# Pairing a minibinder with a strand of a Clostridium phosphoesterase

An exposed protein strand poses a mixed chemical problem. Its backbone offers hydrogen bonds only to a precisely aligned partner, while its side chains, some greasy and some charged, need different kinds of neighbours. The target here, a phosphoesterase from Clostridium (possibly one domain of it), presented such a strand beside a loop. The effect of every edit was inferred from the score that a structure prediction model gave the interface, so structures and outcomes alike were computed, not measured.

Target sequence: MLVAVVSDSHNNSEAVDLAKKAISKCDVLLFLGDGEGDLENLTEGFKGEVYAVCGNCDFKMINPVERIVILNDKKIYMTHGNKYNVNFGFNSIYYRGREVDADIVLYGHTHIPMIKHEGDMIIMNPGSVSSGRGVKFRMSIGYLKIVKNQPVEAFIEELK

Starting minibinder, 63 residues: MLRLKFEAYNRDGDLITVIIEHTEKSWKITFEKDGNWAFYYGPPDATLEEVLEFAFERLYFNR

Computed backbone of the complex, before any changes:
């Protein structure tokens, strides 16, 4: 199972068009907020499952603020992260992940791509698909490879 | 504090557990099915009728 992780599209239609191509091979899309209005365009023609959370810029609250999704028996906790002070570190979101017994914690908001392994738990920020704030990627997307009875593989790619 | 728990079918025929809680600070609306869950917050001054309408509009969260 190949899972795309996308965040912080911020109404950038060019970035969304690039992301549509990047996710086309995936079985699942996980969207981490700050671009609820982009989901219709992003998922046009996408045949996989779509799960989303809302971010601090998503005023219609179409999607929930937090969720657990189970994919191949892996518990994936999704939040935008704005309520967990993620600009100042990830301690609060780490403890939330432990509280909900997550195997994988996904967050956005900072626009900074990051993968961290804390014991058996993976913490990932895919960065921003449109406006990255890290030094490596201006536009990025995350991926998870989830195969039953195998360690989860997580990686981040530049969106071009 | 108010807490309601009930089950409702969504448009896909899935039976969804709905939990609605009201505190001084917020409403919390939780949906659960088969270990999956998701929740929303609502303003503390919303009426129960408004919250129920909001909840029924969102029973499609599993696609």
């Amino acid at each position: 199972m190949l899972v795309a992780v996308v965040s912080d599209s911020h109404n950038n239609s060019e970035a969304v068009d690039l992301a549509k191509k990047a996710i086309s091979k995936c079985d699942v899309l996980l969207f981490l907020g700050d671009g609820e209005g982009d989901l219709e365009n992003l998922t046009e023609g996408f045949k996989g499952e779509v799960y989303a959370v809302c971010g601090n810029c998503d005023f219609k609250m179409i999607n929930p603020v937090e969720r657990i999704v189970i994919l191949n028996d892996k518990k994936i906790y999704m939040t935008h992260g704005n309520k967990y002070n993620v600009n100042f570190g990830f301690n609060s979101i780490y403890y939330r992940g432990r509280e909900v017994d997550a195997d994988i914690v996904l967050y956005g908001h900072t626009h900074i791509p990051m993968i961290k392994h804390e014991g058996d738990m993976i913490i990932m920020n895919p960065g921003s698909v449109s406006s990255g704030r890290g030094v490596k990627f201006r536009m990025s997307i995350g991926y998870l490879k989830i195969v039953k009875n195998q360690p989860v593989e997580a990686f981040i790619e530049e969106l071009k | 504090m108010l807490r309601l728990k009930f089950e409702a079918y969504n448009r896909d025929g899935d039976l969804i557990t709905v939990i609605i809680e009201h505190t001084e600070k917020s409403w919390k609306i939780t949906f659960e099915k088969d270990g999956n869950w998701a929740f929303y917050y609502g303003p503390p001054d919303a009426t129960l009728e408004e919250v129920l309408e909001f909840a029924f509009e969102r029973l499609y969260f599993n696609r």

In the starting model, the binder's fourth strand lay along target residues Val65 to Ile70, paired through the backbones of binder Trp37 and Phe39. Arg58, on the binder's helix, reached the adjoining target loop at Met61. Each step below was made from the best design so far, called the incumbent, and compared with it.

## 1. Trp37Met/Phe39Met/Val51Arg

Trp37Met/Phe39Met/Val51Arg was far superior to the start by the score and became the incumbent. Both methionines preserved the strand pairing. Met37 packed only against target Ile68, where tryptophan had covered a broad patch, and Met39 lay against target Glu66 and Ile68 instead of Val65 and Glu66. Binder Tyr41 gained packing and a hydrogen bond with Glu66, while binder Lys28 came near the like charge of target Arg96. Helix position 51 made no lasting contact before or after. The gain could not be assigned to any one edit.

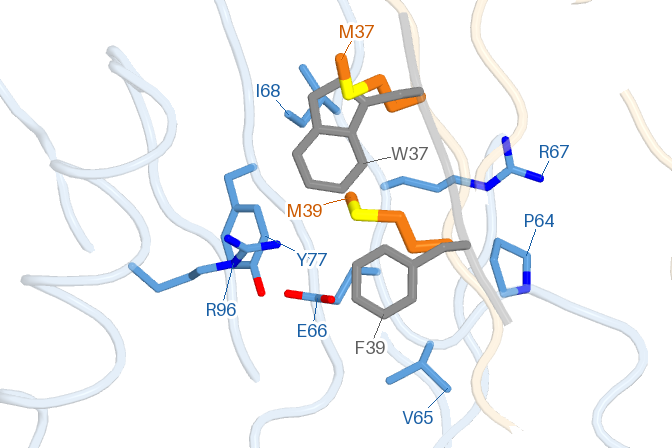
Phe39Met and Trp37Met, with old side chains in gray, new ones in orange, and target residues including Glu66, Ile68 and Tyr77 in blue. Only one of the repeated predictions is pictured each time, with dashes for its possible hydrogen bonds; some don't hold up in repeat predictions, and the text doesn't count them.

## 2. Ala38Leu/Tyr41Arg/Arg58Lys

With Ala38Leu/Tyr41Arg/Arg58Lys, the modelled interface deteriorated sharply. Binder Tyr41 had rested against target Val65, Glu66 and Lys83 and hydrogen-bonded to Glu66, whereas arginine kept only the Val65 contact. Leu38 met the same target residues as alanine, Pro64 and Arg67, with more bulk. Lys58 bonded to the target backbone at Met61 and Ile62 instead of Lys60 and Met61. Crowding and the missing aromatic ring were both plausible costs.

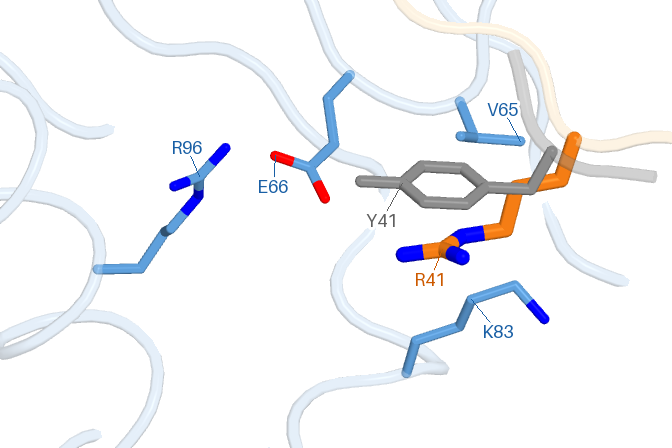
Tyr41Arg beside target Val65, Glu66, Lys83 and Arg96.

## 3. Met39Ile

Met39Ile came out about level in the prediction, and methionine stayed. Isoleucine maintained the backbone hydrogen bonds to target Val65 and Glu66 and the packing against Glu66, but no longer reached Ile68. That side-chain contact therefore appeared dispensable.

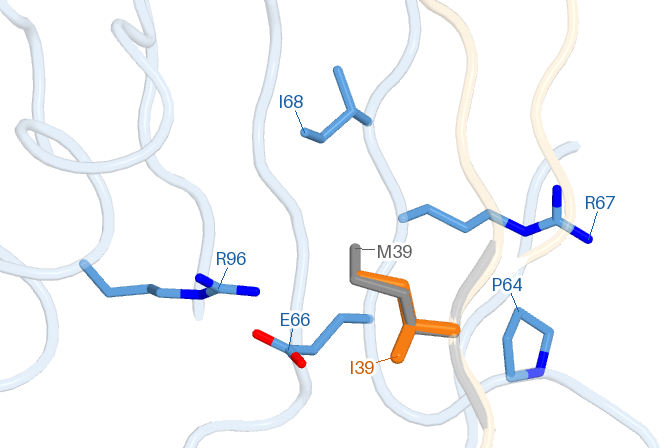
Met39Ile with target Pro64, Glu66, Arg67 and Ile68.

## 4. Met39Tyr

Met39Tyr left the modelled interaction essentially unchanged and was not carried forward. Like isoleucine, tyrosine preserved the pairing and leaned on target Glu66 without reaching Ile68. Flexible, branched and aromatic side chains had now served similarly, suggesting that much of this position's contribution came from its backbone.

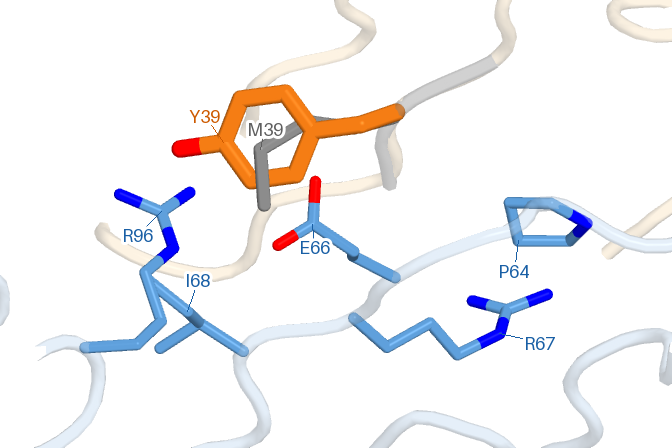
Met39Tyr near target Glu66, Arg67, Ile68 and Arg96.

## 5. Arg63Lys

By the score, Arg63Lys roughly tied with the incumbent, which remained in place. Arginine at the binder's terminus had only grazed target Arg67, and lysine only grazed target Val50. Exchanging one positive side chain for another seemed to matter little at so loosely engaged a position.

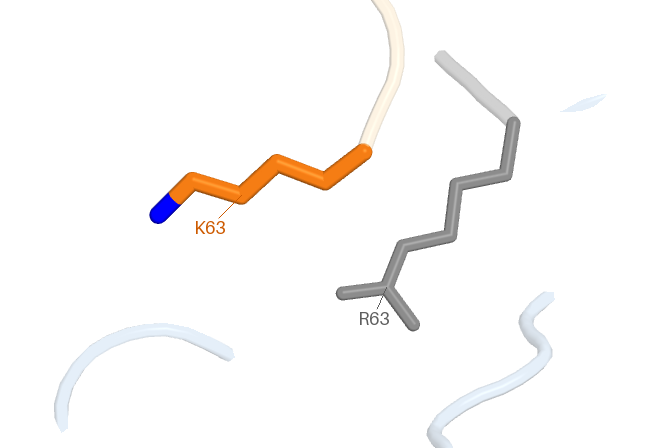
Arg63Lys, with the old binder superimposed on the new pose.

## 6. Arg58Pro

Arg58Pro made the modelled interaction weaker. Arginine had hydrogen-bonded to the backbone of target Lys60 and Met61 and lain against Ile62, but proline made no lasting contact. Binder Tyr40 and Asn62 also lost their bonds to the backbone of target Ile62. Proline cannot donate a hydrogen bond and tends to distort helices, so either property could have loosened the hold on this loop.

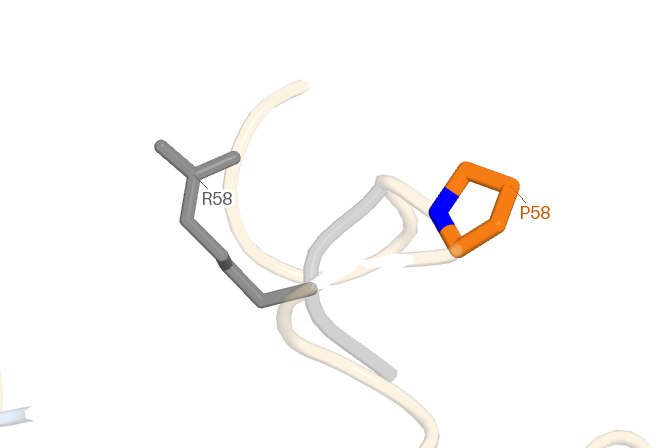
Arg58Pro, with the old binder overlaid on the new pose.

## 7. Asn36Leu

The Asn36Leu variant came out behind in the prediction. At the beginning of the binder's pairing strand, asparagine had hydrogen-bonded to the backbone of target Ile70. Leucine replaced that bond with nonpolar contact, and binder Asn62 lost its bond to target Ile62. Although Ile70 has a greasy side chain, its polar backbone may have been the more useful thing to engage.

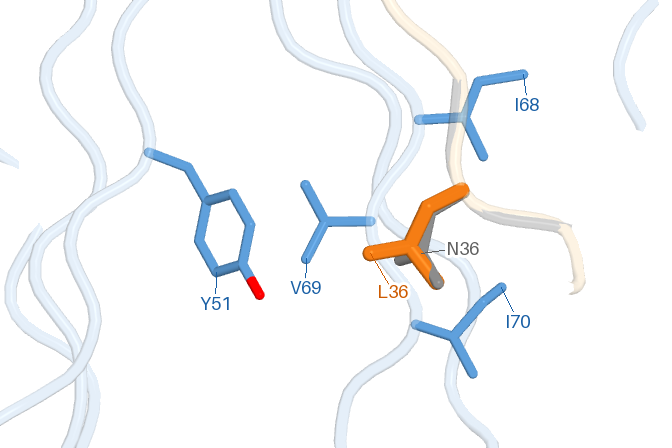
Asn36Leu among target Tyr51, Ile68, Val69 and Ile70.

## 8. Met39Glu/Arg58Gln/Arg63Gln

Met39Glu/Arg58Gln/Arg63Gln was far inferior by the score. The binder could not be placed reliably, so its new contacts could not be read. In the incumbent's arrangement, Glu39 would have brought a negative charge beside target Glu66, and Gln58 would have had less reach toward the target loop. These were possible explanations only.

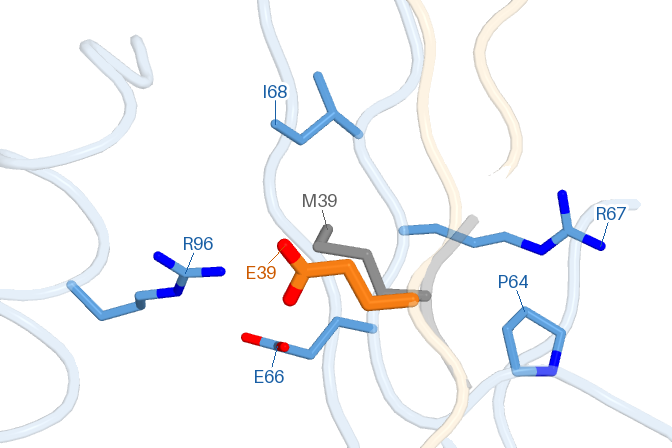
Met39Glu, with the variant laid onto the earlier design's pose, near target Glu66, Arg67 and Ile68.

## 9. Ala38Ile/Tyr41Phe/Arg63Gln

The prediction put Ala38Ile/Tyr41Phe/Arg63Gln far behind the incumbent, with no trustworthy arrangement of the complex. Phenylalanine lacked the hydroxyl that tyrosine could offer target Glu66, and isoleucine added bulk where alanine had met target Pro64 and Arg67. Either might have hurt, but this step did not separate them from each other or from the terminal edit.

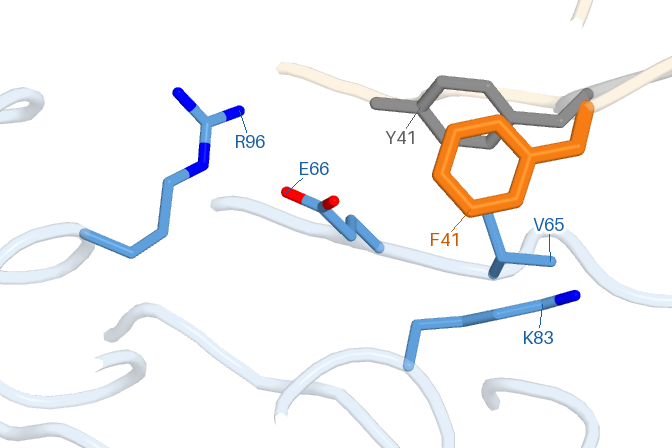
Tyr41Phe with target Val65, Glu66, Lys83 and Arg96.

## 10. Asn62Leu

With Asn62Leu the modelled interface improved, and this variant became the incumbent. Asparagine, in the binder's terminal loop, had hydrogen-bonded to the backbone of target Ile62. Leucine gave up that bond and merely brushed target Arg67, while binder Ala38 lost its own contact with Arg67. The contacts did not explain the gain, a reminder that a hydrogen bond seen in a model is not always worth preserving.

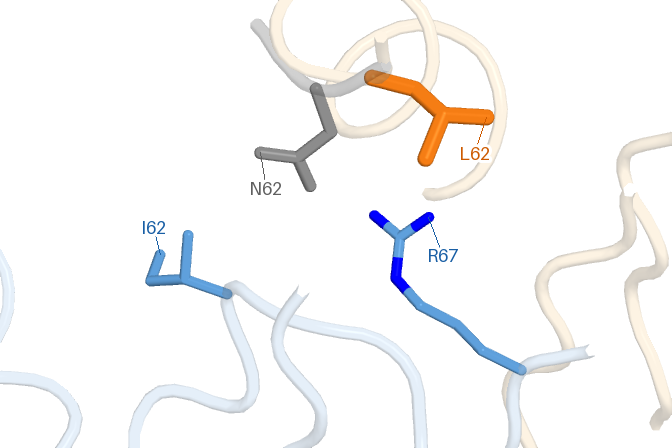
Asn62Leu beside target Ile62 and Arg67.

## 11. Met37Asn/Tyr41Gln/Arg63Phe

The modelled interaction became much weaker with Met37Asn/Tyr41Gln/Arg63Phe. Asn37 retained the backbone pairing and packing with target Ile68, and Phe63, like the arginine before it, hardly engaged the target. The clearest change was at Gln41, which lost tyrosine's bond to target Glu66 and only skimmed Met61, Val65 and Lys83. Binder Arg58 also let go of target Lys60. Losing the tyrosine was a likely contributor, though it was not isolated.

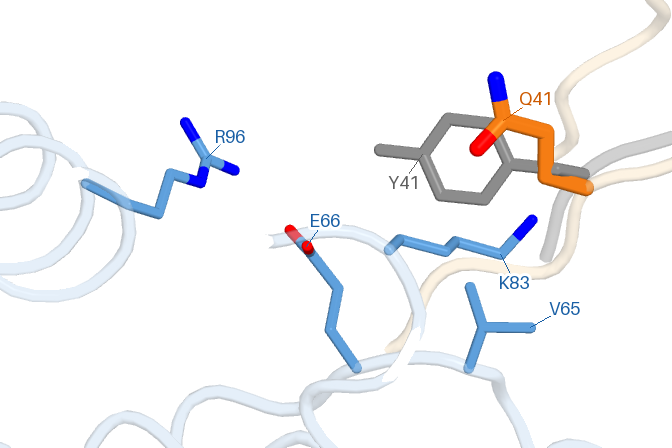
Tyr41Gln near target Val65, Glu66, Lys83 and Arg96.

## 12. Ala38Ile

Ala38Ile alone caused a large deterioration of the modelled interface. Alanine had sat against target Pro64. Isoleucine touched Arg67 as well, but binder Arg58 lost its bond to the backbone of target Lys60. The added contact probably reflected crowding, with a branched side chain wedged into a space suited to a methyl group. This made position 38 a stronger suspect in steps 2 and 9.

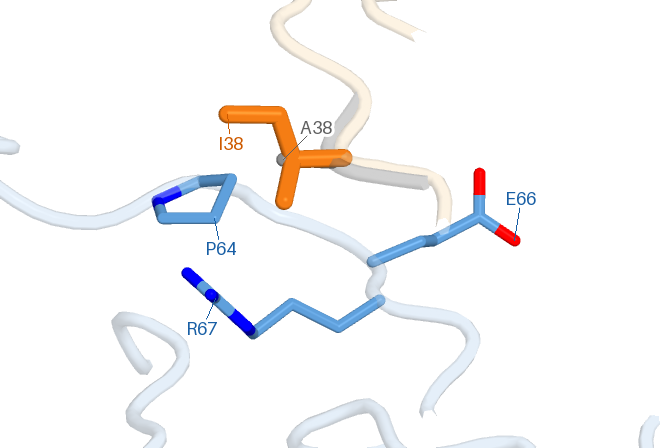
Ala38Ile beside target Pro64, Glu66 and Arg67.

## 13. Ala38Asp/Met39Gly/Tyr41Gln

Ala38Asp/Met39Gly/Tyr41Gln fell far behind in the prediction. New salt bridges joined binder Asp38 to target Arg67 and binder Lys28 to target Glu66. However, Gly39 kept only the backbone pairing, Gln41 lost contact with Glu66, and binder Tyr40 and Arg58 lost their hydrogen bonds to the target loop. Complementary charges apparently could not make up for these losses, and glycine may also have made the strand less stable.

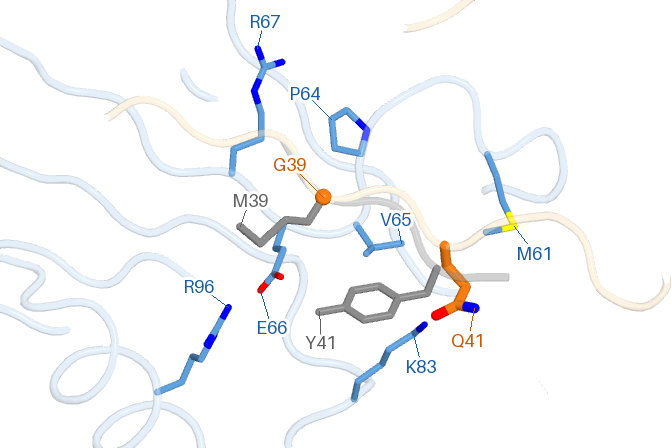
Met39Gly and Tyr41Gln with target Met61, Val65, Glu66, Arg67 and Lys83.

## 14. Ala38Leu/Tyr41His/Arg58Leu

By the score, Ala38Leu/Tyr41His/Arg58Leu was greatly inferior. Histidine preserved packing against target Val65 and Lys83 but no longer engaged Glu66. Leu58 had no polar group for the target loop and made no stable contact, while Leu38 put extra bulk against target Pro64 and Arg67. Binder Asn36 and Tyr40 also lost their bonds to the target backbone, suggesting a disturbance that spread along the strand.

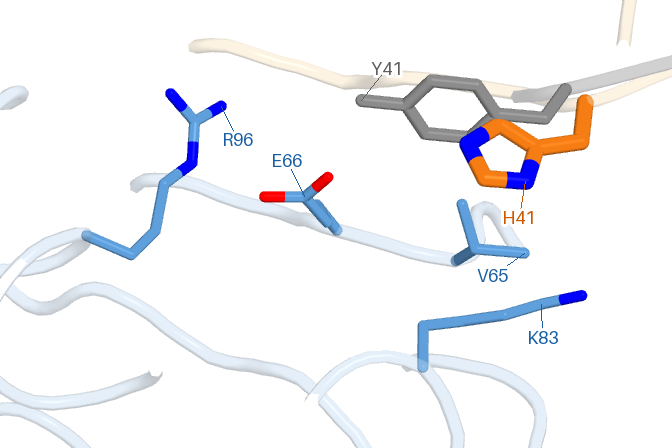
Tyr41His beside target Val65, Glu66, Lys83 and Arg96.

## 15. Arg63Asn

Arg63Asn made no appreciable difference by the score, so the incumbent kept its arginine. Asparagine exchanged glancing contacts with target Val50 and Tyr51 for a hydrogen bond to the Val50 backbone. At a chain end, such a bond may do little more than replace one made with water.

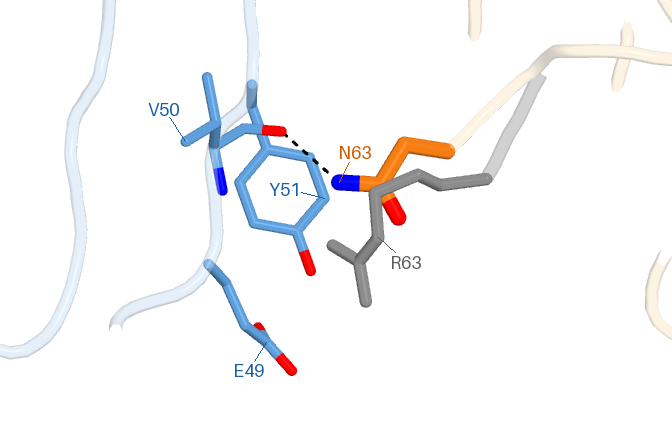
Arg63Asn with target Glu49, Val50 and Tyr51.

## 16. Asn36Asp/Tyr41Phe/Arg58Tyr

Asn36Asp/Tyr41Phe/Arg58Tyr left the modelled interaction far weaker and the binder's placement uncertain. Each edit altered a residue that had hydrogen-bonded to the target: Asn36 to Ile70, Tyr41 to Glu66, and Arg58 to Lys60 and Met61. Disrupting these together was a reasonable explanation, although no dependable structure was available to support it.

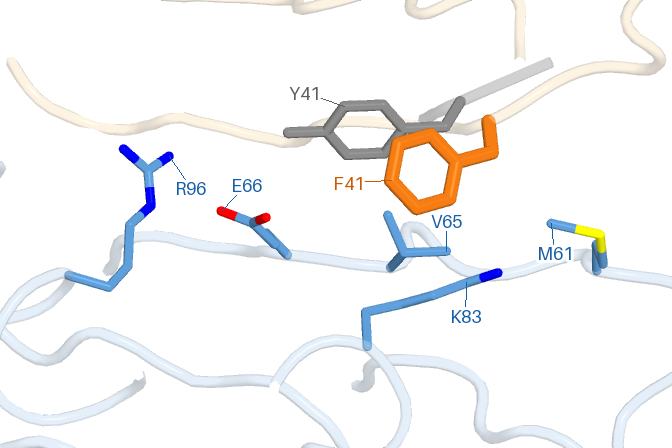
Tyr41Phe near target Met61, Val65, Glu66 and Lys83.

## 17. Gly35Gln/Phe54Trp/Arg58Glu

The modelled interface deteriorated greatly with Gly35Gln/Phe54Trp/Arg58Glu. Gln35, in a binder loop, settled against target Ile70, which glycine had scarcely reached. On the helix, Trp54 lost phenylalanine's faint contact with target Met61, and Glu58 lost arginine's bonds to the loop. Binder Tyr40 and Tyr41 lost hydrogen bonds too. Glutamate's negative side chain is a poor partner for backbone carbonyls, which may have accounted for part of the decline.

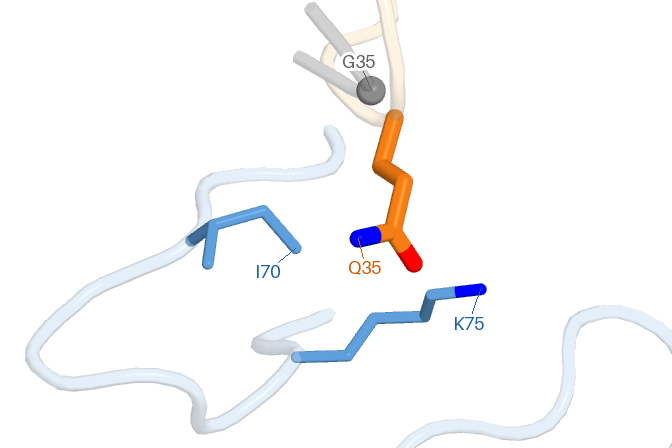
Gly35Gln beside target Ile70 and Lys75.

## 18. Met37Trp/Gly42Leu/Arg63Asn

Met37Trp/Gly42Leu/Arg63Asn came out ahead in the prediction and became the incumbent. Tryptophan, the starting residue, kept the pairing with target Ile68 and extended the packing to Glu66, Arg67, Tyr77 and Val100. Leu42, on the same strand, lightly touched target Met61, where glycine had made no lasting contact. Binder Asn63 bonded to the backbone of target Val50, lay against Tyr51 and used its own backbone to bond with Arg67.

Elsewhere, binder Asn36, Tyr40 and Leu62 gained packing, and binder Lys28 was no longer close to target Arg96. The broad tryptophan ring offered an appealing explanation, but step 1 had improved while removing it, and Arg63Asn alone had been neutral. The credit belonged to the combination.

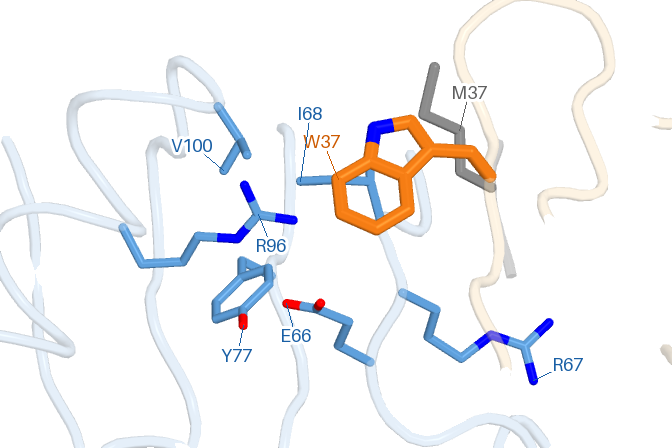
Met37Trp among target Glu66, Arg67, Ile68, Tyr77, Arg96 and Val100.

## 19. Ala38Val/Met39Arg/Tyr40Thr

Ala38Val/Met39Arg/Tyr40Thr proved far inferior by the score, and no reliable placement emerged. Binder Tyr40 had covered target Ile62, Asn63 and Pro64 and bonded to the Ile62 backbone, a reach that threonine was unlikely to match. Valine added branching at position 38, and arginine put a charge at position 39. Their separate effects remained unknown.

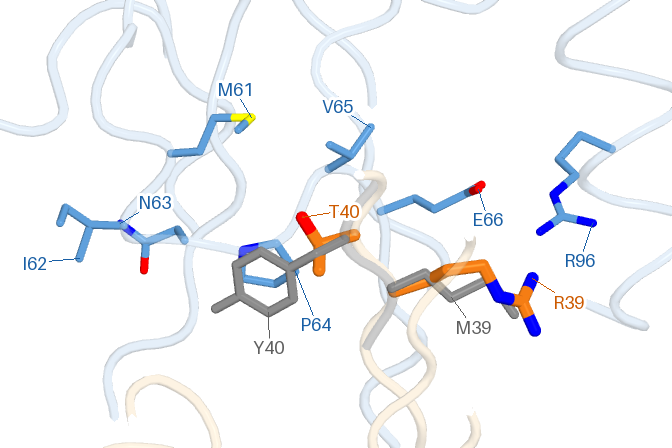
Met39Arg and Tyr40Thr, with the variant laid onto the earlier design's pose, near target Ile62, Asn63, Pro64 and Glu66.

## What this target wants from a binder

The best design in the series came from step 18. It was far superior to the start by the score, had a confidently predicted interface, and carried the net edits Phe39Met/Gly42Leu/Val51Arg/Asn62Leu/Arg63Asn.

Final sequence: MLRLKFEAYNRDGDLITVIIEHTEKSWKITFEKDGNWAMYYLPPDATLEERLEFAFERLYFLN

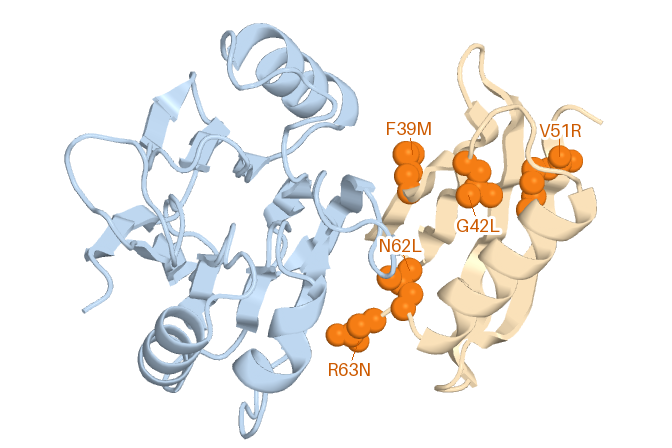
The whole final complex, with the target in pale blue, the binder in pale orange and side chains that differ from the start as orange spheres.

The predictions favored a binder strand paired with target Val65, Glu66 and Ile68 through the backbones of positions 37 and 39. Tryptophan at 37 gave the broadest packing, though methionine also served, and methionine, isoleucine and tyrosine were about equivalent at 39. Between them, position 38 did best as a small alanine facing target Pro64.

Around that core, the predictions favored side chains able to donate hydrogen bonds: Asn36 to the backbone of target Ile70, Tyr40 and Arg58 to the backbone of the target loop, and Tyr41 to target Glu66. Single edits supported Asn36 and Arg58, whereas the case for the tyrosines rested on their contacts and on combined edits. In the binder's tail, leucine was preferred to asparagine at 62, and position 63 tolerated arginine, lysine or asparagine.

The predictions argued most directly against bulk at binder position 38, proline at 58 and leucine at 36. Variants that replaced either tyrosine, put other residues at 58, or introduced glycine or a charge at 39 also fell behind, always alongside other edits. Extra packing or new salt bridges did not rescue those designs that lost their modelled hydrogen bonds to the target loop from Tyr40 and Arg58.